# Packing around an arginine: an antibody on the uS19c surface

The target is uS19c, a protein of the small subunit of the chloroplast ribosome. The site sets a mixed chemical problem. A loop presents the positive charge of Arg29 between polar Asn28 and Asn30, while neighboring strands offer greasy Ile33, Ile59, Pro60, Leu61 and Leu62, with acidic Glu57 and the ring of His58 nearby. A binder must satisfy the charge and cover the greasy surface at once. Every structure and binding effect described here was computed with a model, not measured in a laboratory.

Residues marked H: or L: belong to the antibody's heavy or light chain, numbered sequentially along each; unmarked residues belong to the target.

Target sequence: MSRSLKKIPFISLSLLTKIEKMNKIGSNRNIIITWSRSSTILPLMVGYTFAVYNGREHIPLLISDQMIGYKLGEFVQTRVYLGHTKTDKKSKR

Starting antibody: VH: EVQLVESGGGLVQPGGSLRLSCATSGFTISKYWMSWVRQAPGKGLVWIGEVLLIKGKTNYTPSLKDQFTISRDNAKNTLYLQMNSLRAEDTAVYYCTRDPDLSEKPYTNSIAYWGQGTLVTVSS VL: DIQMTQSPSSLSASVGDRVTITCRASQDIYNFLNWYQQKPGKAPKLLIYYADKLESGVPSRFSGSGSGTDFTFTISSLQPEDIATYYCQQGFSSPWTFGQGTKLEIK

Predicted complex (target, then binder):
Amino acid sequence: MSRSLKKIPFISLSLLTKIEKMNKIGSNRNIIITWSRSSTILPLMVGYTFAVYNGREHIPLLISDQMIGYKLGEFVQTRVYLGHTKTDKKSKR
Amino acid sequence: EVQLVESGGGLVQPGGSLRLSCATSGFTISKYWMSWVRQAPGKGLVWIGEVLLIKGKTNYTPSLKDQFTISRDNAKNTLYLQMNSLRAEDTAVYYCTRDPDLSEKPYTNSIAYWGQGTLVTVSS
Amino acid sequence: DIQMTQSPSSLSASVGDRVTITCRASQDIYNFLNWYQQKPGKAPKLLIYYADKLESGVPSRFSGSGSGTDFTFTISSLQPEDIATYYCQQGFSSPWTFGQGTKLEIK
């Protein structure tokens, strides 16, 4: 546990509520729609598909273990490009 | 090459049980969501349920959940559908299916691979 | 469960005609809509995924459009081998549900 003034990972309440509901039902195949590009990817999100808004449409993104700690928007370009994912564009912070 | 071959269909009396098999080849069965879909004669398609064996996850159409169980045998690369308490409305062609390869596609819950189906007839 | 309603339930068209089939979802499914072709006696075949993406090996005369609740499937120039029943299917929320189908015949 860090002694510095902590930065709490941001996750929108509406997104967290959707995930908790789906975990309770046990269905992780449903698409979770979000505009919250600044939400932090948490361990409980692994295996879900998020459709993240890029300014024009929602882009499906399957969450993997390696993505924990990053923000959702770091994996979705701000415009629709075939085959482009911003997996290495931004450090998490 | 991906291949899905259903078998085990046939005539069964109302109230009976039947287990369908889906022999698979050309892929690692545990890495994909696999499903069963049925089609009554002259009718539309009805999704029954799915399994992702590597994670032990199953999902079913709620109204069919108590009647059907999807399972598999790792050693045989075979998917199964156990059907119980069969009724006349369960008469259909049953298809074994698999998710698409995701290398070129967004994850969209489409059904890319279908077997040729096996007919189950529930009749006295 | 999300209901998928196709229109029309059947249609006849001539070779070379432009054919349009519509699909309506009972709630917003964004772009998570797939189209299948089923020829008589055969299993369904995926043609279009994610509303407008063409499956590999599918002829370019097939296309899809739409988002939200209203979707369109188009055959730009009908060929004799396109005789089939066409289904839409939503991939947004389980259980995955299909439209009732559209039977296409050649005049």
């Amino acid at each position: 546990m860090s002694r510095s003034l902590k930065k709490i990972p941001f996750i929108s309440l509406s997104l967290l509520t959707k995930i908790e509901k789906m975990n309770k039902i046990g269905s992780n195949r449903n698409i979770i729609i979000t505009w919250s590009r600044s939400s932090t990817i948490l361990p409980l999100m692994v295996g879900y598909t998020f459709a993240v808004y890029n300014g024009r449409e929602h882009i499906p993104l399957l969450i993997s273990d390696q993505m924990i700690g990053y923000k959702l928007g770091e994996f979705v370009q701000t415009r629709v490009y075939l085959g482009h994912t911003k997996t290495d564009k931004k450090s998490k912070r | 090459e991906v291949q899905l071959v259903e078998s085990g269909g046939g005539l069964v009396q109302p109230g009976g049980s039947l287990r369908l098999s889906c022999a698979t080849s050309g892929f690692t069965i545990s890495k994909y969501w696999m499903s069963w879909v049925r089609q009554a004669p002259g009718k539309g398609l009805v999704w029954i349920g799915e399994v992702l064996l590597i994670k032990g996850k199953t999902n079913y159409t709620p109204s069919l959940k108590d009647q059907f169980t999807i399972s598999r045998d790792n050693a045989k690369n075979t998917l199964y559908l156990q059907m119980n308490s069969l009724r006349a409305e369960d008469t259909a062609v049953y298809y074994c299916t698999r998710d698409p390869d995701l290398s070129e596609k967004p994850y969209t819950n489409s059904i890319a691979y279908w077997g040729q189906g096996t007919l189950v007839t529930v009749s006295s | 469960d999300i209901q998928m309603t196709q229109s029309p339930s059947s249609l006849s068209a001539s070779v070379g005609d432009r054919v349009t089939i519509t699909c309506r979802a009972s709630q917003d499914i964004y772009n998570f809509l797939n189209w299948y072709q089923q020829k008589p006696g055969k299993a369904p075949k995926l043609l279009i995924y994610y509303a407008d993406k063409l499956e590999s090996g599918v002829p370019s005369r097939f296309s899809g459009s739409g988002s939200g609740t209203d979707f369109t499937f188009t055959i730009s120039s009908l060929q004799p081998e396109d005789i089939a029943t066409y289904y839409c299917q939503q991939g947004f929320s389980s259980p995955w549900t299909f439209g009732q189908g559209t039977k296409l015949e050649i005049k």

In the starting model, H:Glu50 and H:Asp99 formed salt bridges with Arg29, and light-chain aromatics covered the strands.

## CDR-H3 and the light-chain aromatics

The first candidate carried two substitutions, H:Tyr107 to Phe in CDR-H3 and L:Phe32 to Leu in CDR-L1. It was predicted to strongly destabilize the complex, so the starting design remained the current lead. H:Tyr107 had hydrogen-bonded to Arg29 and packed against Thr49; L:Phe32 had covered Ile31, Ala51 and Pro60. The new interface could not be modelled reliably. Phe lacks the hydroxyl of Tyr, and Leu is smaller than Phe, so either change may have contributed.

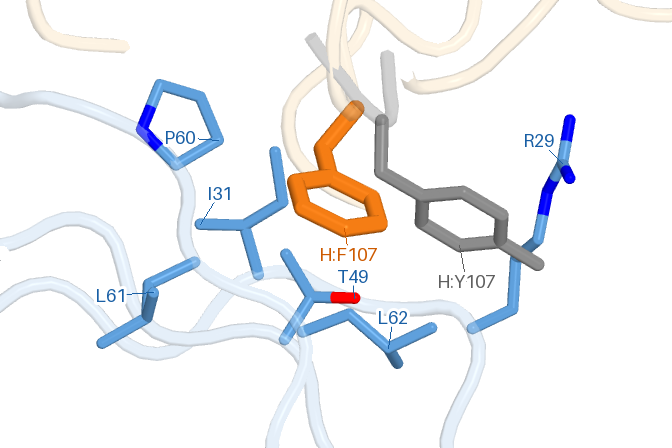
H:Tyr107 to Phe near Arg29 and Thr49, with the old side chain in gray, the new one in orange and target residues in blue. In every panel, a dashed line is a polar contact in that particular model; the text goes by what most predictions agree on, which may be fewer bonds.

The next candidate combined H:Asn109 to Arg in CDR-H3 with L:Ser94 to Asn in CDR-L3. The pair was predicted to destabilize the complex by a wide margin, and the lead stood. H:Asn109 had hydrogen-bonded to Arg29, including its backbone, while L:Ser94 had used its own backbone to reach Asn30. No trustworthy new pose emerged. A likely problem is charge: the substitution put a second arginine where the antibody had met Arg29.

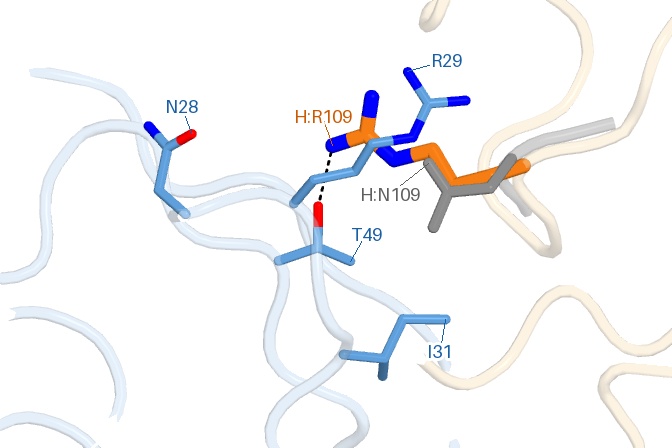
H:Asn109 to Arg, shown with Arg29 and its neighbors Asn28, Ile31 and Thr49.

Three substitutions followed together: H:Asp99 to Asn in CDR-H3, with L:Asn31 to Leu and L:Phe32 to Pro in CDR-L1. This candidate was predicted to destabilize the complex and was not carried forward. H:Asn99 had only slight contact with Arg29 in place of a salt bridge, as expected when a negative charge is removed. L:Pro32 kept contact with Ile31 but not Ala51 or Pro60, and L:Leu31 found no lasting partner. L:Tyr50 also lost its hydrogen bond to the His58 backbone and its packing on Pro60. A new hydrogen bond from H:Lys57 to the Gly26 backbone did not make up for this.

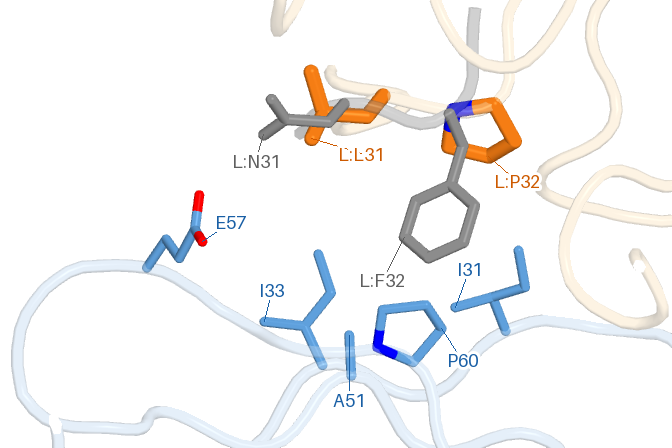
L:Phe32 to Pro and L:Asn31 to Leu, beside Ile31, Ala51, Glu57 and Pro60.

## CDR-H3 Tyr107 and the light-chain loops

Another candidate paired H:Tyr107 to Val with L:Phe92 to Trp in CDR-L3. It was predicted to destabilize the complex, leaving the lead unchanged. H:Val107 packed on Arg29, Ile31 and Thr49 and made a backbone hydrogen bond to Thr49, but the tyrosine's bond to Arg29 was gone. L:Trp92 packed only on Ile33, losing the backbone pairing with Ile31 that L:Phe92 had made. L:Ser93 lost its bond to Asn30. L:Asn31 gained one to Glu57, but L:Asp52 also came close to that residue, and their like charges may have been unfavorable.

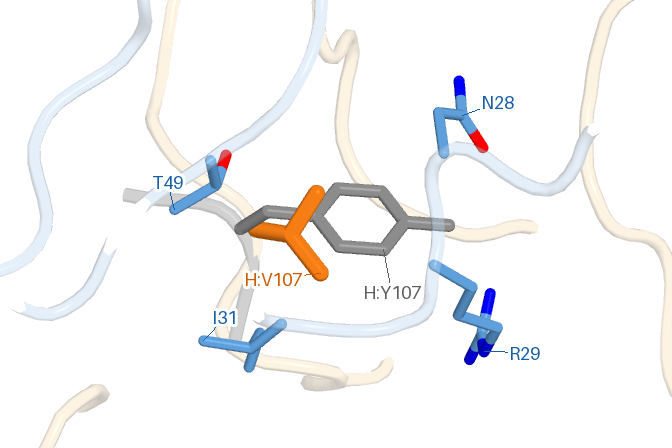
H:Tyr107 to Val near Asn28, Arg29, Ile31 and Thr49, with the old binder laid onto the new pose.

L:Tyr30 to Lys, L:Phe32 to Ile and L:Ser94 to Asp were then combined. The prediction was strong destabilization of the complex, and the lead held. L:Tyr30 had packed on Ile33 and His58, beside the patch covered by L:Phe32, while L:Ser94 had bonded to Asn30 through its backbone. The model gave no dependable contacts for the replacements. Losing two aromatic rings over a largely greasy patch is a plausible cause, though the three effects cannot be separated.

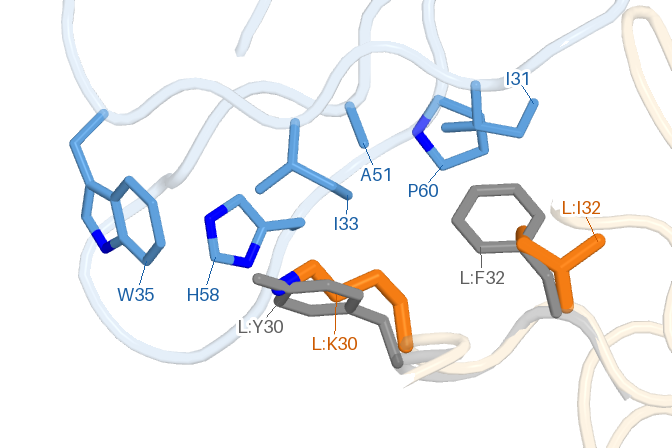
L:Phe32 to Ile and L:Tyr30 to Lys around Ile31, Ile33, His58 and Pro60, laid onto the earlier design's pose.

The following candidate joined H:Glu50 to Leu in CDR-H2 with L:Phe32 to Trp and L:Ser93 to Asp. It, too, was predicted to destabilize the complex severely and was set aside. H:Glu50 had packed on Arg29 and formed a salt bridge with it, which uncharged leucine cannot do. L:Ser93 had hydrogen-bonded to Asn30. Since the new interface was not resolved with confidence, the share owed to the bulkier L:Trp32 is unknown.

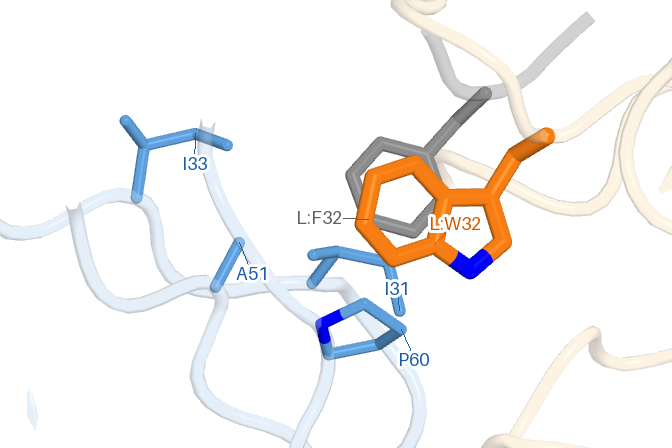
L:Phe32 to Trp beside Ile31, Ile33, Ala51 and Pro60.

H:Tyr107 to Ile came with L:Phe32 to Leu. Together they were predicted to destabilize the complex, and the lead was kept. H:Ile107 packed on Asn28, Arg29 and Thr49 and formed a backbone hydrogen bond to Thr49, yet L:Leu32 touched only Ile31. The whole pose moved: L:Phe92 lost its backbone pairing with Ile31, L:Ser93 lost Asn30, and L:Tyr30 packed on Trp35. The smaller leucine may have left the greasy patch less well covered.

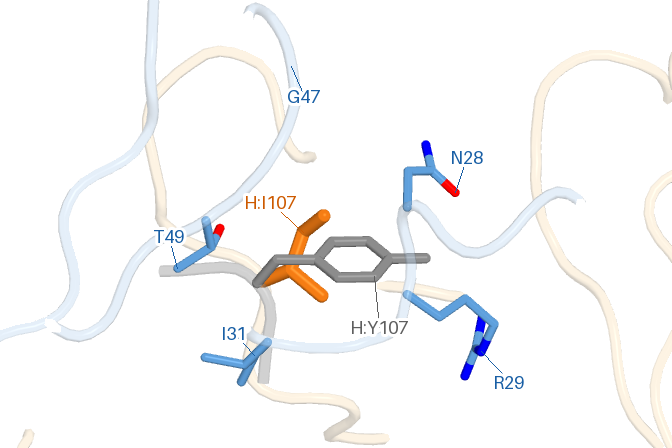
H:Tyr107 to Ile near Asn28, Arg29 and Thr49, with the old binder laid onto the new pose.

## The tip of CDR-H3

The next candidate held H:Pro106 to Tyr in CDR-H3 and L:Asn31 to Lys in CDR-L1. It was predicted to stabilize the complex and became the current lead. H:Pro106 had packed on Pro60; in a shifted pose, H:Tyr106 packed on Leu62 instead. L:Lys31 had no lasting contact, much as L:Asn31 had only grazed Glu57. The larger aromatic side chain may have helped, but these contacts alone do not fully account for the gain.

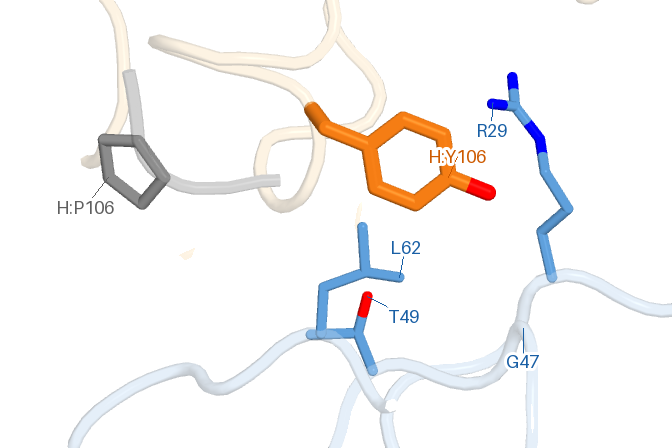
H:Pro106 to Tyr near Leu62, Thr49, Gly47 and Arg29, with the old binder laid onto the new pose.

H:Gly56 to Glu, H:Asp99 to Glu and H:Tyr106 to Gly were tried on that lead. The trio was predicted to destabilize the complex and was dropped. H:Glu56 made no lasting contact, nor had H:Gly56. H:Glu99 kept the negative charge but lost the salt bridge to Arg29 as the pose shifted, and H:Gly106, with no side chain to pack, let go of Leu62. New packing of H:Leu52 on Arg29 was not enough to compensate.

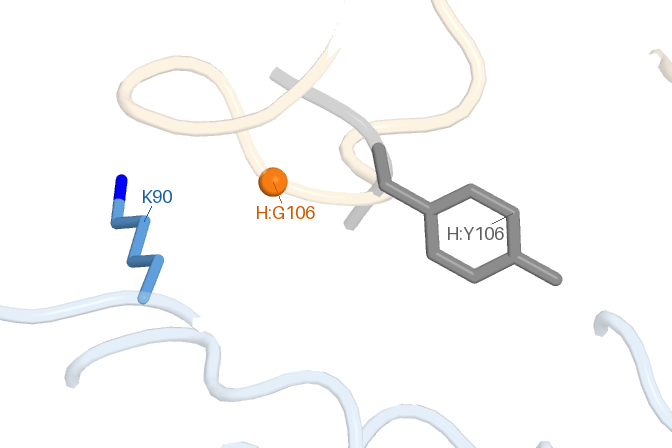
H:Tyr106 to Gly with target Lys90, with the old binder laid onto the new pose.

Two substitutions then met the Arg29 loop: H:Asn109 to Leu and L:Ser93 to Ala. They were predicted to stabilize the complex, and this candidate became the current lead. H:Leu109 replaced a hydrogen bond to the Arg29 backbone with packing on Arg29 and Ile31; L:Ala93 replaced a hydrogen bond to Asn30 with packing on it. The pose adjusted, moving H:Tyr106 from Leu62 to Ile59 and Pro60, and H:Tyr107 from Pro60 to Leu62. Added greasy contact may explain the gain, though neither substitution was isolated.

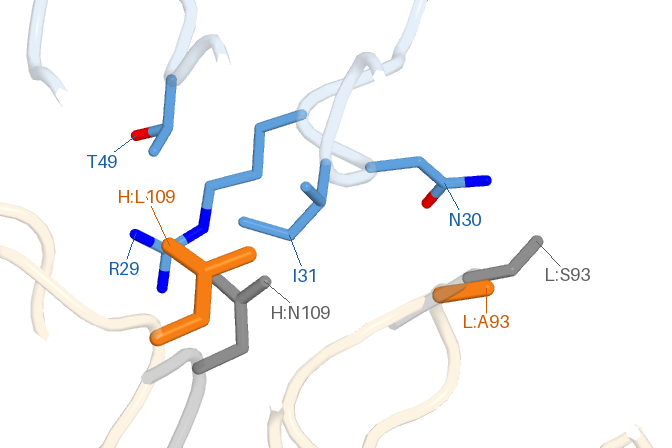
H:Asn109 to Leu and L:Ser93 to Ala around Arg29, Asn30, Ile31 and Thr49.

A further candidate contained H:Tyr106 to Asp, L:Ser94 to Thr and L:Trp96 to Thr. It was predicted to destabilize the complex strongly, so the lead stayed. L:Thr94 kept the backbone bond to Asn30 and added a side-chain bond and packing on Arg29. Elsewhere, however, H:Asp106 lost Ile59 and Pro60, L:Thr96 lost Arg29, and H:Leu109 lost Ile31. Removing two large aromatic side chains probably cost more than L:Thr94 gained.

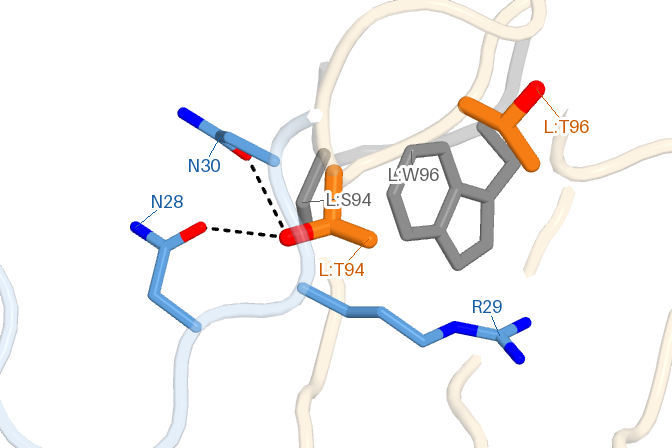
L:Ser94 to Thr and L:Trp96 to Thr beside Asn28, Arg29 and Asn30.

## CDR-H3 flanks and the light-chain rim

H:Leu102 to Pro and H:Lys105 to Pro were introduced together in CDR-H3. This candidate was predicted to destabilize the complex and was not adopted. H:Pro102 packed on Leu62, which H:Leu102 had scarcely met, but H:Pro105 had no lasting contact. H:Tyr106 and L:Tyr50 both lost packing on Pro60, and H:Tyr107 lost Leu62. That lost aromatic packing is a plausible reason, but which proline caused it is unclear.

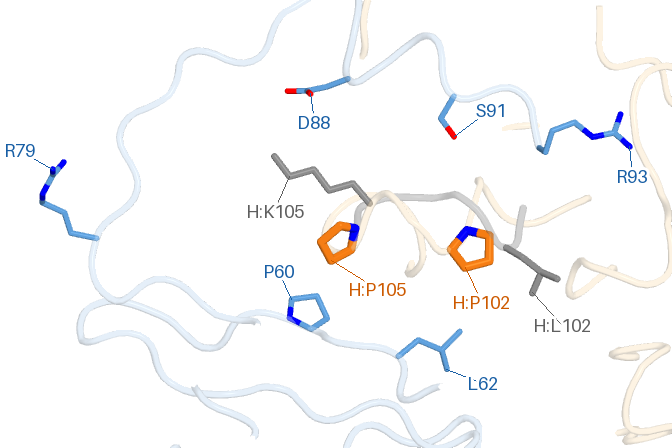
H:Lys105 to Pro and H:Leu102 to Pro near Pro60 and Leu62.

H:Trp33 to Asn in CDR-H1 was joined by L:Tyr30 to Leu and L:Trp96 to Thr. The complex was predicted to be strongly destabilized, and the lead was retained. H:Asn33 still packed on Arg29 and L:Leu30 on Ile33, but L:Leu30 lost His58 and L:Thr96 lost Arg29. In the shifted pose, H:Tyr106 exchanged Ile59 and Pro60 for Leu62, H:Tyr107 packed on Thr49, and H:Leu109 lost Ile31. Three aromatic side chains had gone, which may explain the size of the loss.

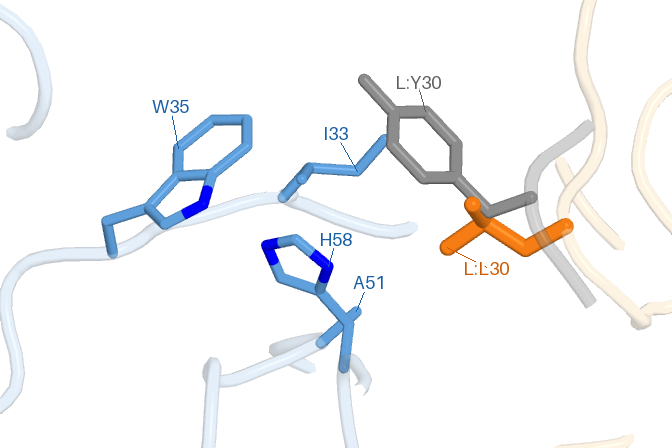
L:Tyr30 to Leu beside Ile33, Trp35, Ala51 and His58.

H:Tyr106 to Val, L:Tyr30 to Ser and L:Phe92 to Ser formed another candidate. It was predicted to destabilize the complex markedly and went no further. The original side chains had packed on Ile59 and Pro60, on Ile33 and His58, and on Ile31 and Ile33, respectively. With no reliable model of the replacements, the cause is uncertain; all three are smaller and lack an aromatic ring.

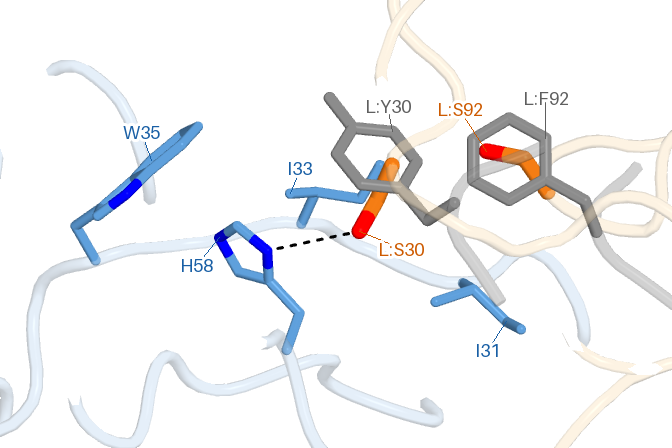
L:Phe92 to Ser and L:Tyr30 to Ser near Ile31, Ile33 and His58.

The last candidate combined H:Leu102 to Pro, H:Leu109 to Asn and L:Phe92 to Ser. It was predicted to stabilize the complex and replaced the lead. H:Pro102 packed on Leu62, H:Asn109 hydrogen-bonded to Arg29, and L:Ser92 kept the backbone pairing with Ile31 while giving up side-chain packing. H:Trp33 gained packing on Gly47 and a hydrogen bond to its backbone, and H:Lys55 packed on Val46. These gains came despite losing the L:Lys31 salt bridge with Glu57, L:Tyr30 packing on Ile33 and H:Glu50 packing on Arg29. A polar partner for charged Arg29 may have helped, but the three contributions remain entangled.

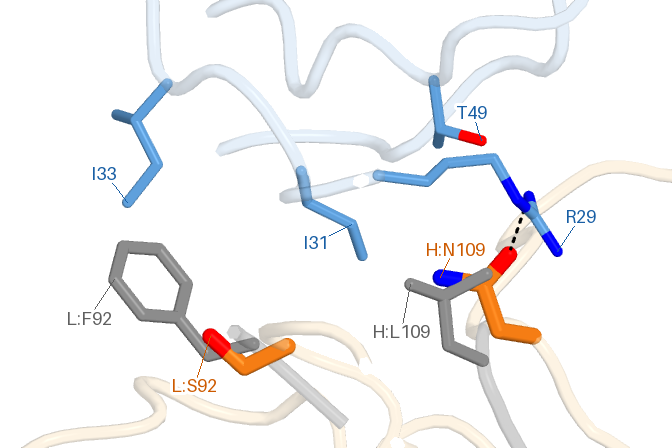
L:Phe92 to Ser and H:Leu109 to Asn around Arg29, Ile31, Ile33 and Thr49.

## The finished interface

This last candidate was the overall best, with a large predicted improvement over the start. It differs by H:Leu102 to Pro, H:Pro106 to Tyr, L:Asn31 to Lys, L:Phe92 to Ser and L:Ser93 to Ala; H:109 is asparagine again.

Final antibody: VH: EVQLVESGGGLVQPGGSLRLSCATSGFTISKYWMSWVRQAPGKGLVWIGEVLLIKGKTNYTPSLKDQFTISRDNAKNTLYLQMNSLRAEDTAVYYCTRDPDPSEKYYTNSIAYWGQGTLVTVSS VL: DIQMTQSPSSLSASVGDRVTITCRASQDIYKFLNWYQQKPGKAPKLLIYYADKLESGVPSRFSGSGSGTDFTFTISSLQPEDIATYYCQQGSASPWTFGQGTKLEIK

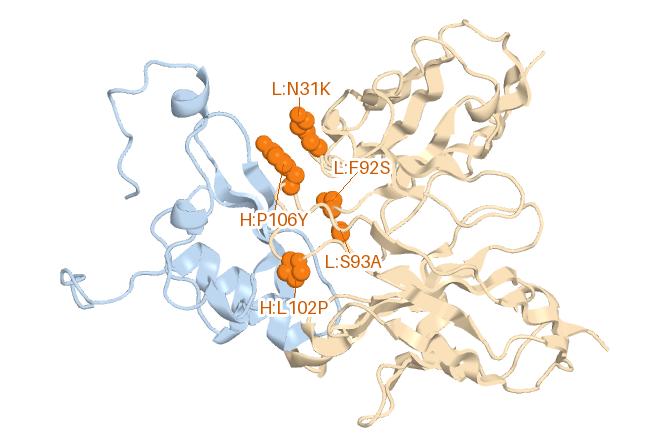
The whole final complex, with the target in pale blue, the binder in pale orange and the side chains that differ from the start as orange spheres.

## What this target wants from a binder

The predictions favor negative charge facing Arg29, supplied by H:Glu50 and H:Asp99. Charge alone may not suffice: H:Glu99 lost the contact, albeit beside other changes. L:Trp96 adds aromatic packing on Arg29. At H:109, asparagine and leucine each appeared in improved candidates, whereas arginine, which adds like charge, is best avoided.

Over the greasy strands, the predictions favor aromatic side chains at H:106, L:30 and L:32. Every replacement tried for L:Phe32 accompanied a loss, including tryptophan, so size as well as aromaticity may matter. H:Tyr106 appeared with a gain, and its Gly, Asp and Val replacements with losses. H:Tyr107 also looks worth keeping, packing on Leu61 and Leu62 in the final model. All these substitutions were bundled with others, so the lessons are tentative.

Not every contact needs a large side chain. L:92 can be serine in the final setting, where its backbone still pairs with Ile31, and L:93 can be alanine. H:Pro102 suits the final design, but its earlier pairing with H:Pro105 did not fare well. The broad advice is to match Arg29 with acidic and aromatic partners, keep rings over the strands, and avoid trading several of those rings for small or charged side chains at once.